# Mutating a nanobody against holo-[acyl-carrier-protein] synthase

The target is holo-[acyl-carrier-protein] synthase from Chlamydia felis.

Target sequence: MQMAHIGTDIIEIARIRKAIETHNQRMLNKIFTKKEQEYCLRLTNPYPSFAARFAGKEAVAKALGTGIGKVIGWKDIEILTSPKQPKVHLPPRVYKELGISKVLLSISHSREYATAMAVALV

Starting nanobody, numbered sequentially rather than by an antibody scheme: DVQLVESGGGLVQPGGSLRLSCAASESISNIVFLAWYRQGPGEQRELVAVITSDGLTHYADSVKGRFTISRDNAKNMVYLLMSNLRPEDTAVYYCNRIGRSPWGQGTQVTVSS

Predicted complex (target, then binder):
Amino acid sequence: MQMAHIGTDIIEIARIRKAIETHNQRMLNKIFTKKEQEYCLRLTNPYPSFAARFAGKEAVAKALGTGIGKVIGWKDIEILTSPKQPKVHLPPRVYKELGISKVLLSISHSREYATAMAVALV
Amino acid sequence: DVQLVESGGGLVQPGGSLRLSCAASESISNIVFLAWYRQGPGEQRELVAVITSDGLTHYADSVKGRFTISRDNAKNMVYLLMSNLRPEDTAVYYCNRIGRSPWGQGTQVTVSS
């Protein structure tokens, strides 16, 4: 029997842009892995992709039931691009400690908003 | 607000090199994304290269391997070193923060056979 936990998030892209402009590279390095930053830079406008990943990390943390904090930090949740759909990388300890077998993620954005939905399978 | 002024354009032969400069009116140390764009005749402005404050870079496929973006935060300068120039590189080149207006006047690069 497979239990599923769901997390969602939506965020204004402009809010992420303003936060990055205010807190500079220190914010990027706190929240996003180098691989995530490199991917977002490949785009003409990287802010929608940063916002989508921010929403994605929030959604994953909600699905795990932990939020972002002591158990799982921002960079413990790495969202990588693949041909089919985003892949979520988590430390092996998170799977073991929380009894999670798999995490699925979908992300999307419009001109103004980024949204994400995560499913954690027990 | 920071002002960015482009310079260093000119007429160059195919295969030649040119270094564009972008001078900022104030410190760029905390500006995360700085970029070079270009706009050819009758075309839309396109991203050429971007550099972060930590030195991560990305290049448009059309210029990858030939152009190098750099920044000197101490001098408040952004540079674009263009090598092996081709006629299709002819454009007005602009320096800007990503997603910001207004644009400067740009600097004309003309590659003439």

Every structure here is computed, and every verdict on binding comes from a predicted interface, not a measurement.

## T52V

The short version for T52V: likely worse binding. In the binder's CDR2, T52 rests against L41 on a target helix. Valine is nearly the same shape, with a methyl in place of the hydroxyl, yet the complex can no longer be modelled reliably. Polarity may matter here, even beside a leucine.

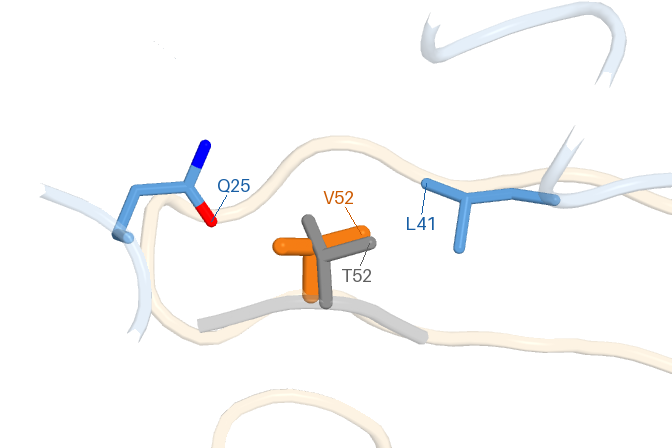
T52V beside target Q25 and L41, with the old side chain in gray, the new one in orange and target residues in blue. Here and below, any dashes link polar atoms that lie close in one sampled model; some don't hold up in repeat predictions, and the text doesn't count them.

## V32L

Under V32L, the predicted interface becomes weaker. V32, in CDR1, nestles against the target's I20, N24 and Q25. With leucine, the binder's placement is uncertain, so the longer side chain may not fit that space.

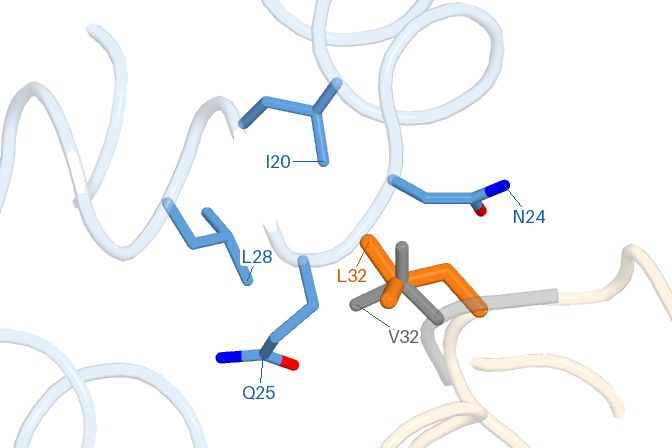
V32L with target I20, N24, Q25 and L28.

## S53V + I98F

When you put S53V + I98F into the binder, predicted affinity falls. S53 in CDR2 hydrogen-bonds to the target's Q25, and I98 in CDR3 leans on the target's P46. The pair removes a hydroxyl and adds a bulky ring, and no dependable binding mode emerges. Either mutation could be responsible.

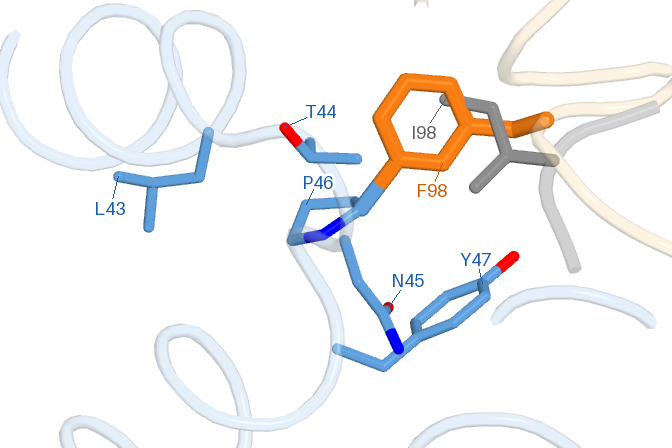
I98F with the target stretch from L43 to Y47.

## I98D

For I98D, the short version is that binding is likely worse. Isoleucine offers a nonpolar surface to the ring of the target's P46, while aspartate brings a charge that proline cannot pair with. That mismatch may be why the model cannot settle on a position for the binder.

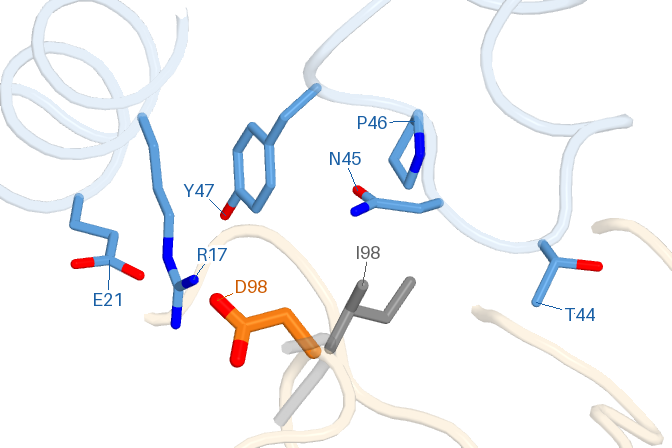
I98D, laid onto the earlier design's pose, with target R17, E21 and T44 through Y47.

## S53G

Under S53G, the predicted interface becomes much stronger. Serine's side chain is gone, but the hydrogen bond to the target's Q25 is made through the glycine backbone, and the binder's V32 gains contact with target L28. Glycine's small size and flexibility may let CDR2 sit more comfortably against this helix. This design becomes the parent sequence.

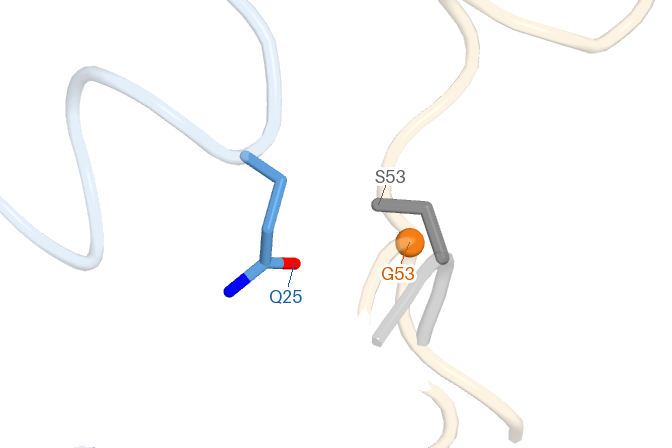
S53G beside target Q25.

## V50S + G99Q

Put V50S + G99Q into the binder and predicted affinity drops. In CDR2, S50 keeps valine's contact with the target's L41 and adds a hydrogen bond to its backbone. In CDR3, Q99 touches target N45, where glycine had no steady partner. The binder's Y37 also bonds to the backbone of target T44. These gains don't explain the decline, and the parent sequence stays as it is.

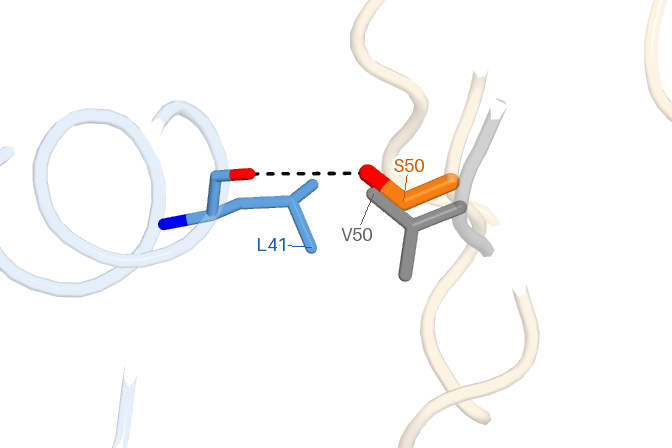
V50S beside target L41.

## G99Q + R100Y

The short version for G99Q + R100Y: likely better binding. This time Q99 lies against the target's N45 and Y47, hydrogen-bonds to N45, and uses its backbone to bond to target R17. Next door, R100's salt bridge to target E21 is lost, and tyrosine only grazes R17.

In the starting design, R100 also sat near the like charge of R17, so a neutral residue may relieve some repulsion. The design doesn't separate the two mutations, and both join the parent sequence.

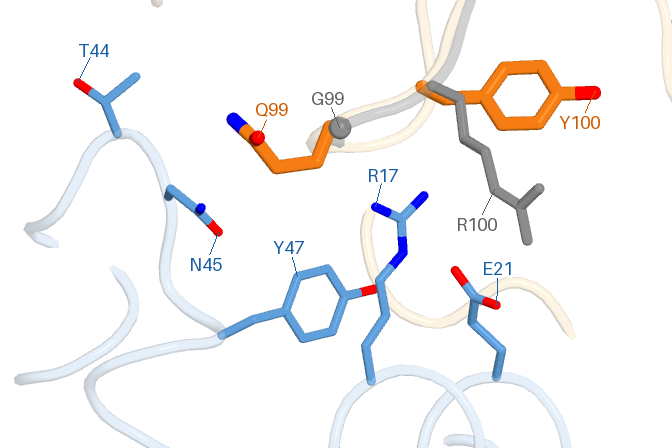
G99Q + R100Y with target R17, E21, T44, N45 and Y47.

## L56P + Q99H

With L56P + Q99H, the interface is expected to become much weaker. L56, in CDR2, covers Q37, E38 and L41 on a target helix, while Q99 bonds to the target's N45 and R17. Proline shortens the first side chain and constrains the backbone, and histidine replaces a flexible amide with a ring. No reliable complex results, and the blame can't be divided.

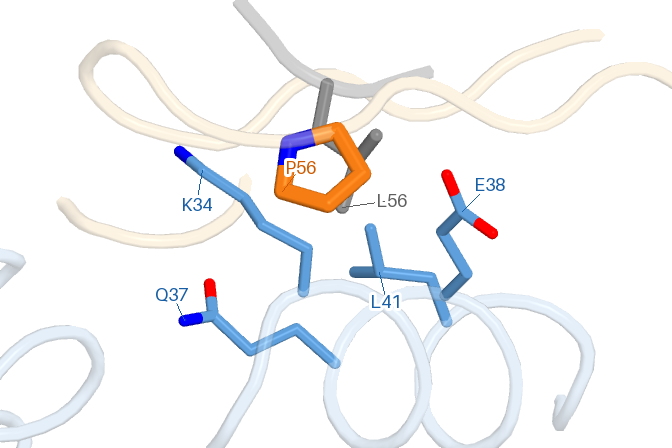
L56P with target K34, Q37, E38 and L41.

## D54T

When D54T goes into the binder, predicted affinity falls sharply. D54, in CDR2, touches the target's Q25 and hydrogen-bonds to its N29. Threonine keeps the touch but loses the bond. New contacts from binder V32 to target Q25 and binder L47 to target T44 don't compensate, which suggests that pairing the carboxylate with the N29 amide is valuable.

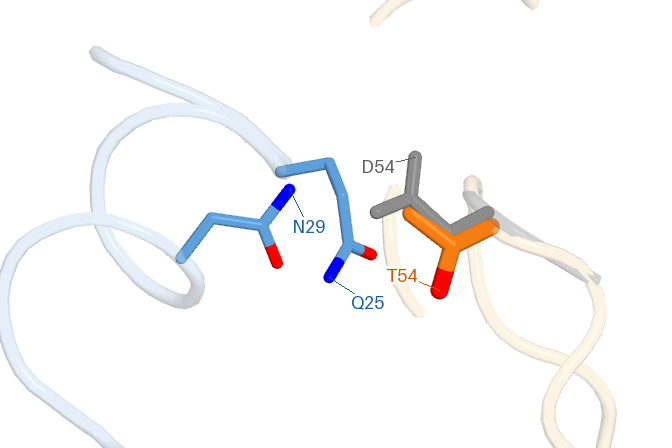
D54T with target Q25 and N29.

## T52L

In short, T52L likely binds much worse. Leucine keeps threonine's contact with the target's L41 and reaches Q25 as well. But the binder's F33 loses target L28, and its D54 loses the bond to target N29. The larger, nonpolar side chain seems to gain contact at its neighbours' expense.

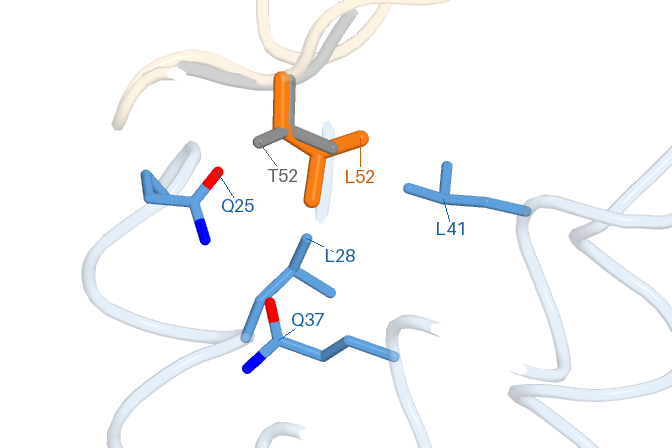
T52L with target Q25, L28, Q37 and L41.

## F33I

Under F33I, the predicted interface becomes far weaker. F33, in CDR1, sits in a largely hydrophobic patch formed by the target's L28, L41, P46, Y47 and F50. Isoleucine is hydrophobic too, but probably lacks the reach and flat face to fill it. The model finds no convincing placement for this binder.

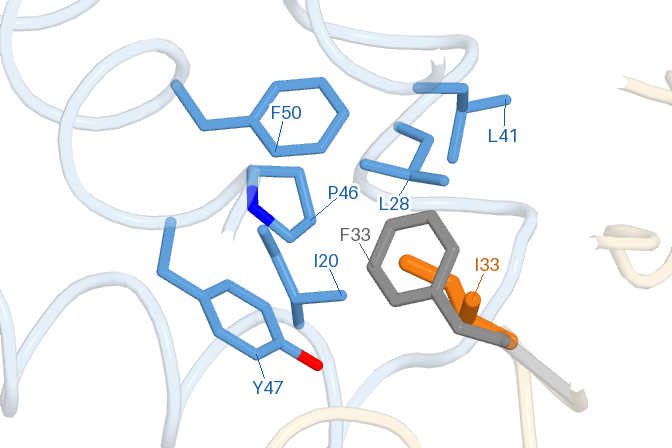
F33I with target I20, L28, L41, P46, Y47 and F50.

## V32F + L56Y

Introduce V32F + L56Y and predicted affinity falls steeply. In the parent sequence, V32 meets the target's I20, N24 and L28, and L56 meets its Q37, E38 and L41. With large aromatic rings at both positions, the binding mode becomes uncertain. Crowding at position 32 would fit the V32L result, though tyrosine may contribute too.

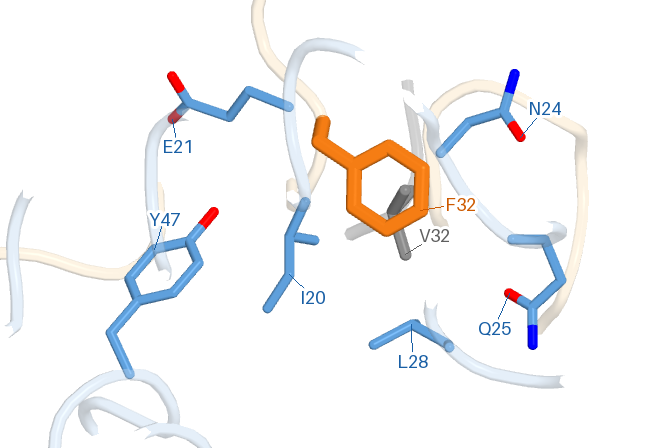
V32F with target I20, E21, N24, Q25, L28 and Y47.

## N30Q + F33L

The short version for N30Q + F33L: likely much worse binding. In CDR1, Q30 preserves asparagine's hydrogen bond to the target's N24, and V32 picks up target Q25. L33, however, holds on to only Y47 from the target patch that phenylalanine filled. Given the F33I result, the missing ring is the likelier cause, although N30Q is not tested alone.

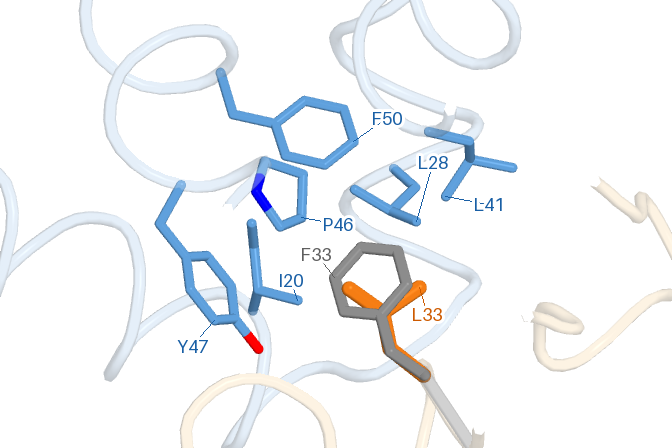
F33L with target I20, L28, L41, P46, Y47 and F50.

## G53L

Under G53L, the modelled interface weakens. Leucine lies against the target's N24 and Q25, but glycine's backbone bond to Q25 disappears, as does the contact between binder V32 and target L28. Since glycine also outperforms serine, a side chain here appears to get in the way.

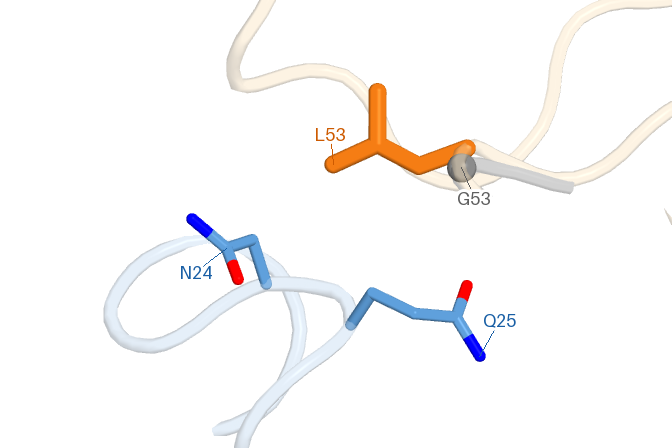
G53L with target N24 and Q25.

## V50S + T52N

When you put V50S + T52N into the binder, predicted affinity rises. S50 again touches the target's L41 and bonds to its backbone. N52 trades threonine's contact with L41 for a hydrogen bond to target Q37. Elsewhere, binder Q99 gains a bond to the backbone of target T44, while V32 lets go of target L28.

Small polar residues seem to suit this face of the helix. Still, V50S was also part of a design that fared worse, so the credit belongs to the pair. Both enter the parent sequence.

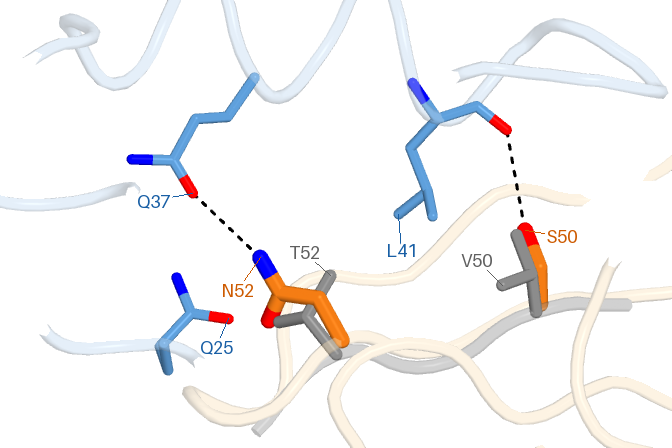
V50S + T52N with target Q25, Q37 and L41.

## N52L + Y100S

For N52L + Y100S, the short version is likely much worse binding. Leucine cannot make N52's hydrogen bond to the target's Q37, and serine replaces a ring that only brushed target R17. The predicted complex is unreliable. Leucine has already fared poorly at position 52, making it the natural suspect, but Y100S may share the blame.

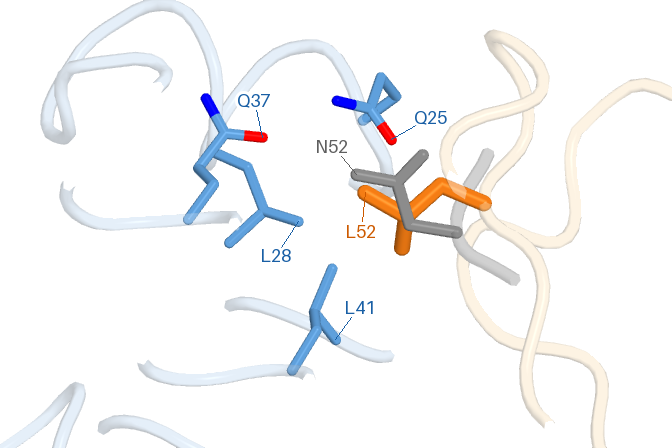
N52L with target Q25, L28, Q37 and L41.

## T57N

Under T57N, the predicted interface is neither clearly stronger nor weaker. This CDR2 position only skims the target's L41 with either side chain, which may explain the tolerance. Binder N52 gains contact with target Q25 to no evident benefit, and the parent sequence keeps T57.

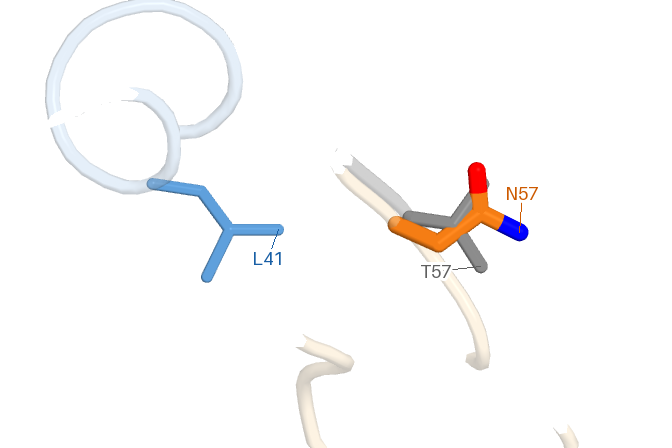
T57N beside target L41.

## N52H

With N52H in the binder, predicted affinity falls sharply. Histidine rests on the target's L41 instead of bonding to Q37. Binder V32 regains target L28, but L56 loses target Q37, and Q99 loses its bond to the target's T44 backbone. Polarity alone is apparently not enough here, as the ring may be too large or wrongly shaped.

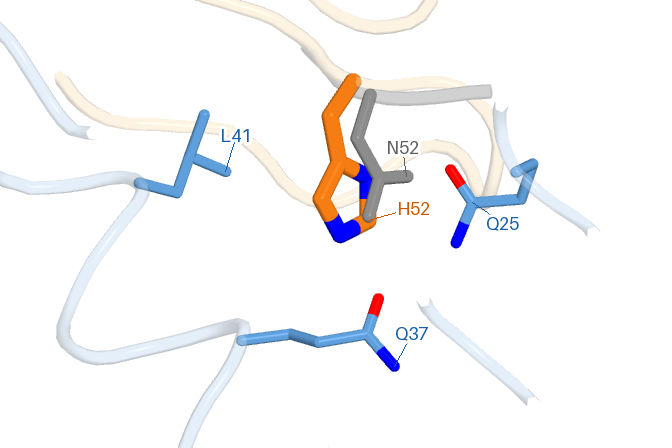
N52H with target Q25, Q37 and L41.

## The final design

The best design carries V50S + T52N + S53G + G99Q + R100Y. It is predicted to bind far better than the starting nanobody, and its interface is modelled with confidence.

Final sequence: DVQLVESGGGLVQPGGSLRLSCAASESISNIVFLAWYRQGPGEQRELVASINGDGLTHYADSVKGRFTISRDNAKNMVYLLMSNLRPEDTAVYYCNRIQYSPWGQGTQVTVSS

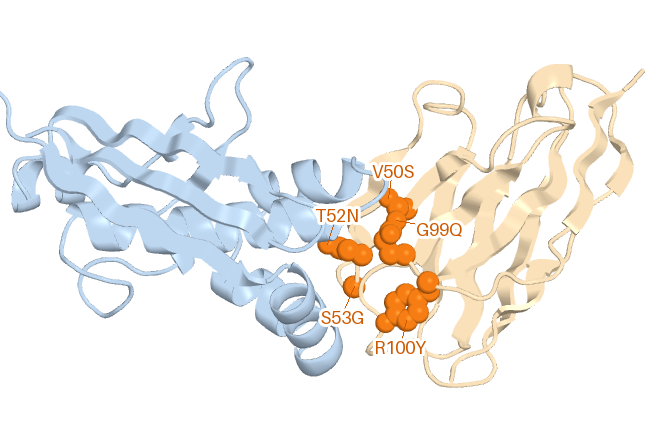
The whole final complex, with the target in pale blue, the binder in pale orange and side chains that differ from the start as orange spheres.

## What this target wants

The predictions favor an aromatic anchor at binder position 33, where phenylalanine fills the target patch of L28, L41, P46, Y47 and F50. Around it, they favor keeping moderately sized nonpolar residues: V32 against target I20, N24 and Q25, L56 along target Q37, E38 and L41, and I98 on target P46. The binder's N30 bonds to target N24 and its H58 rests on target L41 and R42, though neither is tested alone.

In CDR2, the preference is for small residues and well-placed hydrogen bonds. Glycine at 53 bonds to target Q25 through its backbone, and aspartate at 54 pairs with target N29. Serine at 50 and asparagine at 52, favored as a pair, bond to the target's L41 backbone and Q37. In CDR3, glutamine at 99 together with tyrosine at 100 is preferred, with the glutamine bonding to target R17, T44 and N45.

The predictions disfavor smaller aliphatic replacements for F33, extra bulk at 32 or 53, nonpolar or bulky residues at 52, losing the carboxylate at 54 and placing one at 98. Extra contacts are no guarantee of improvement, especially when they cost the anchor its fit or break a neighbouring hydrogen bond.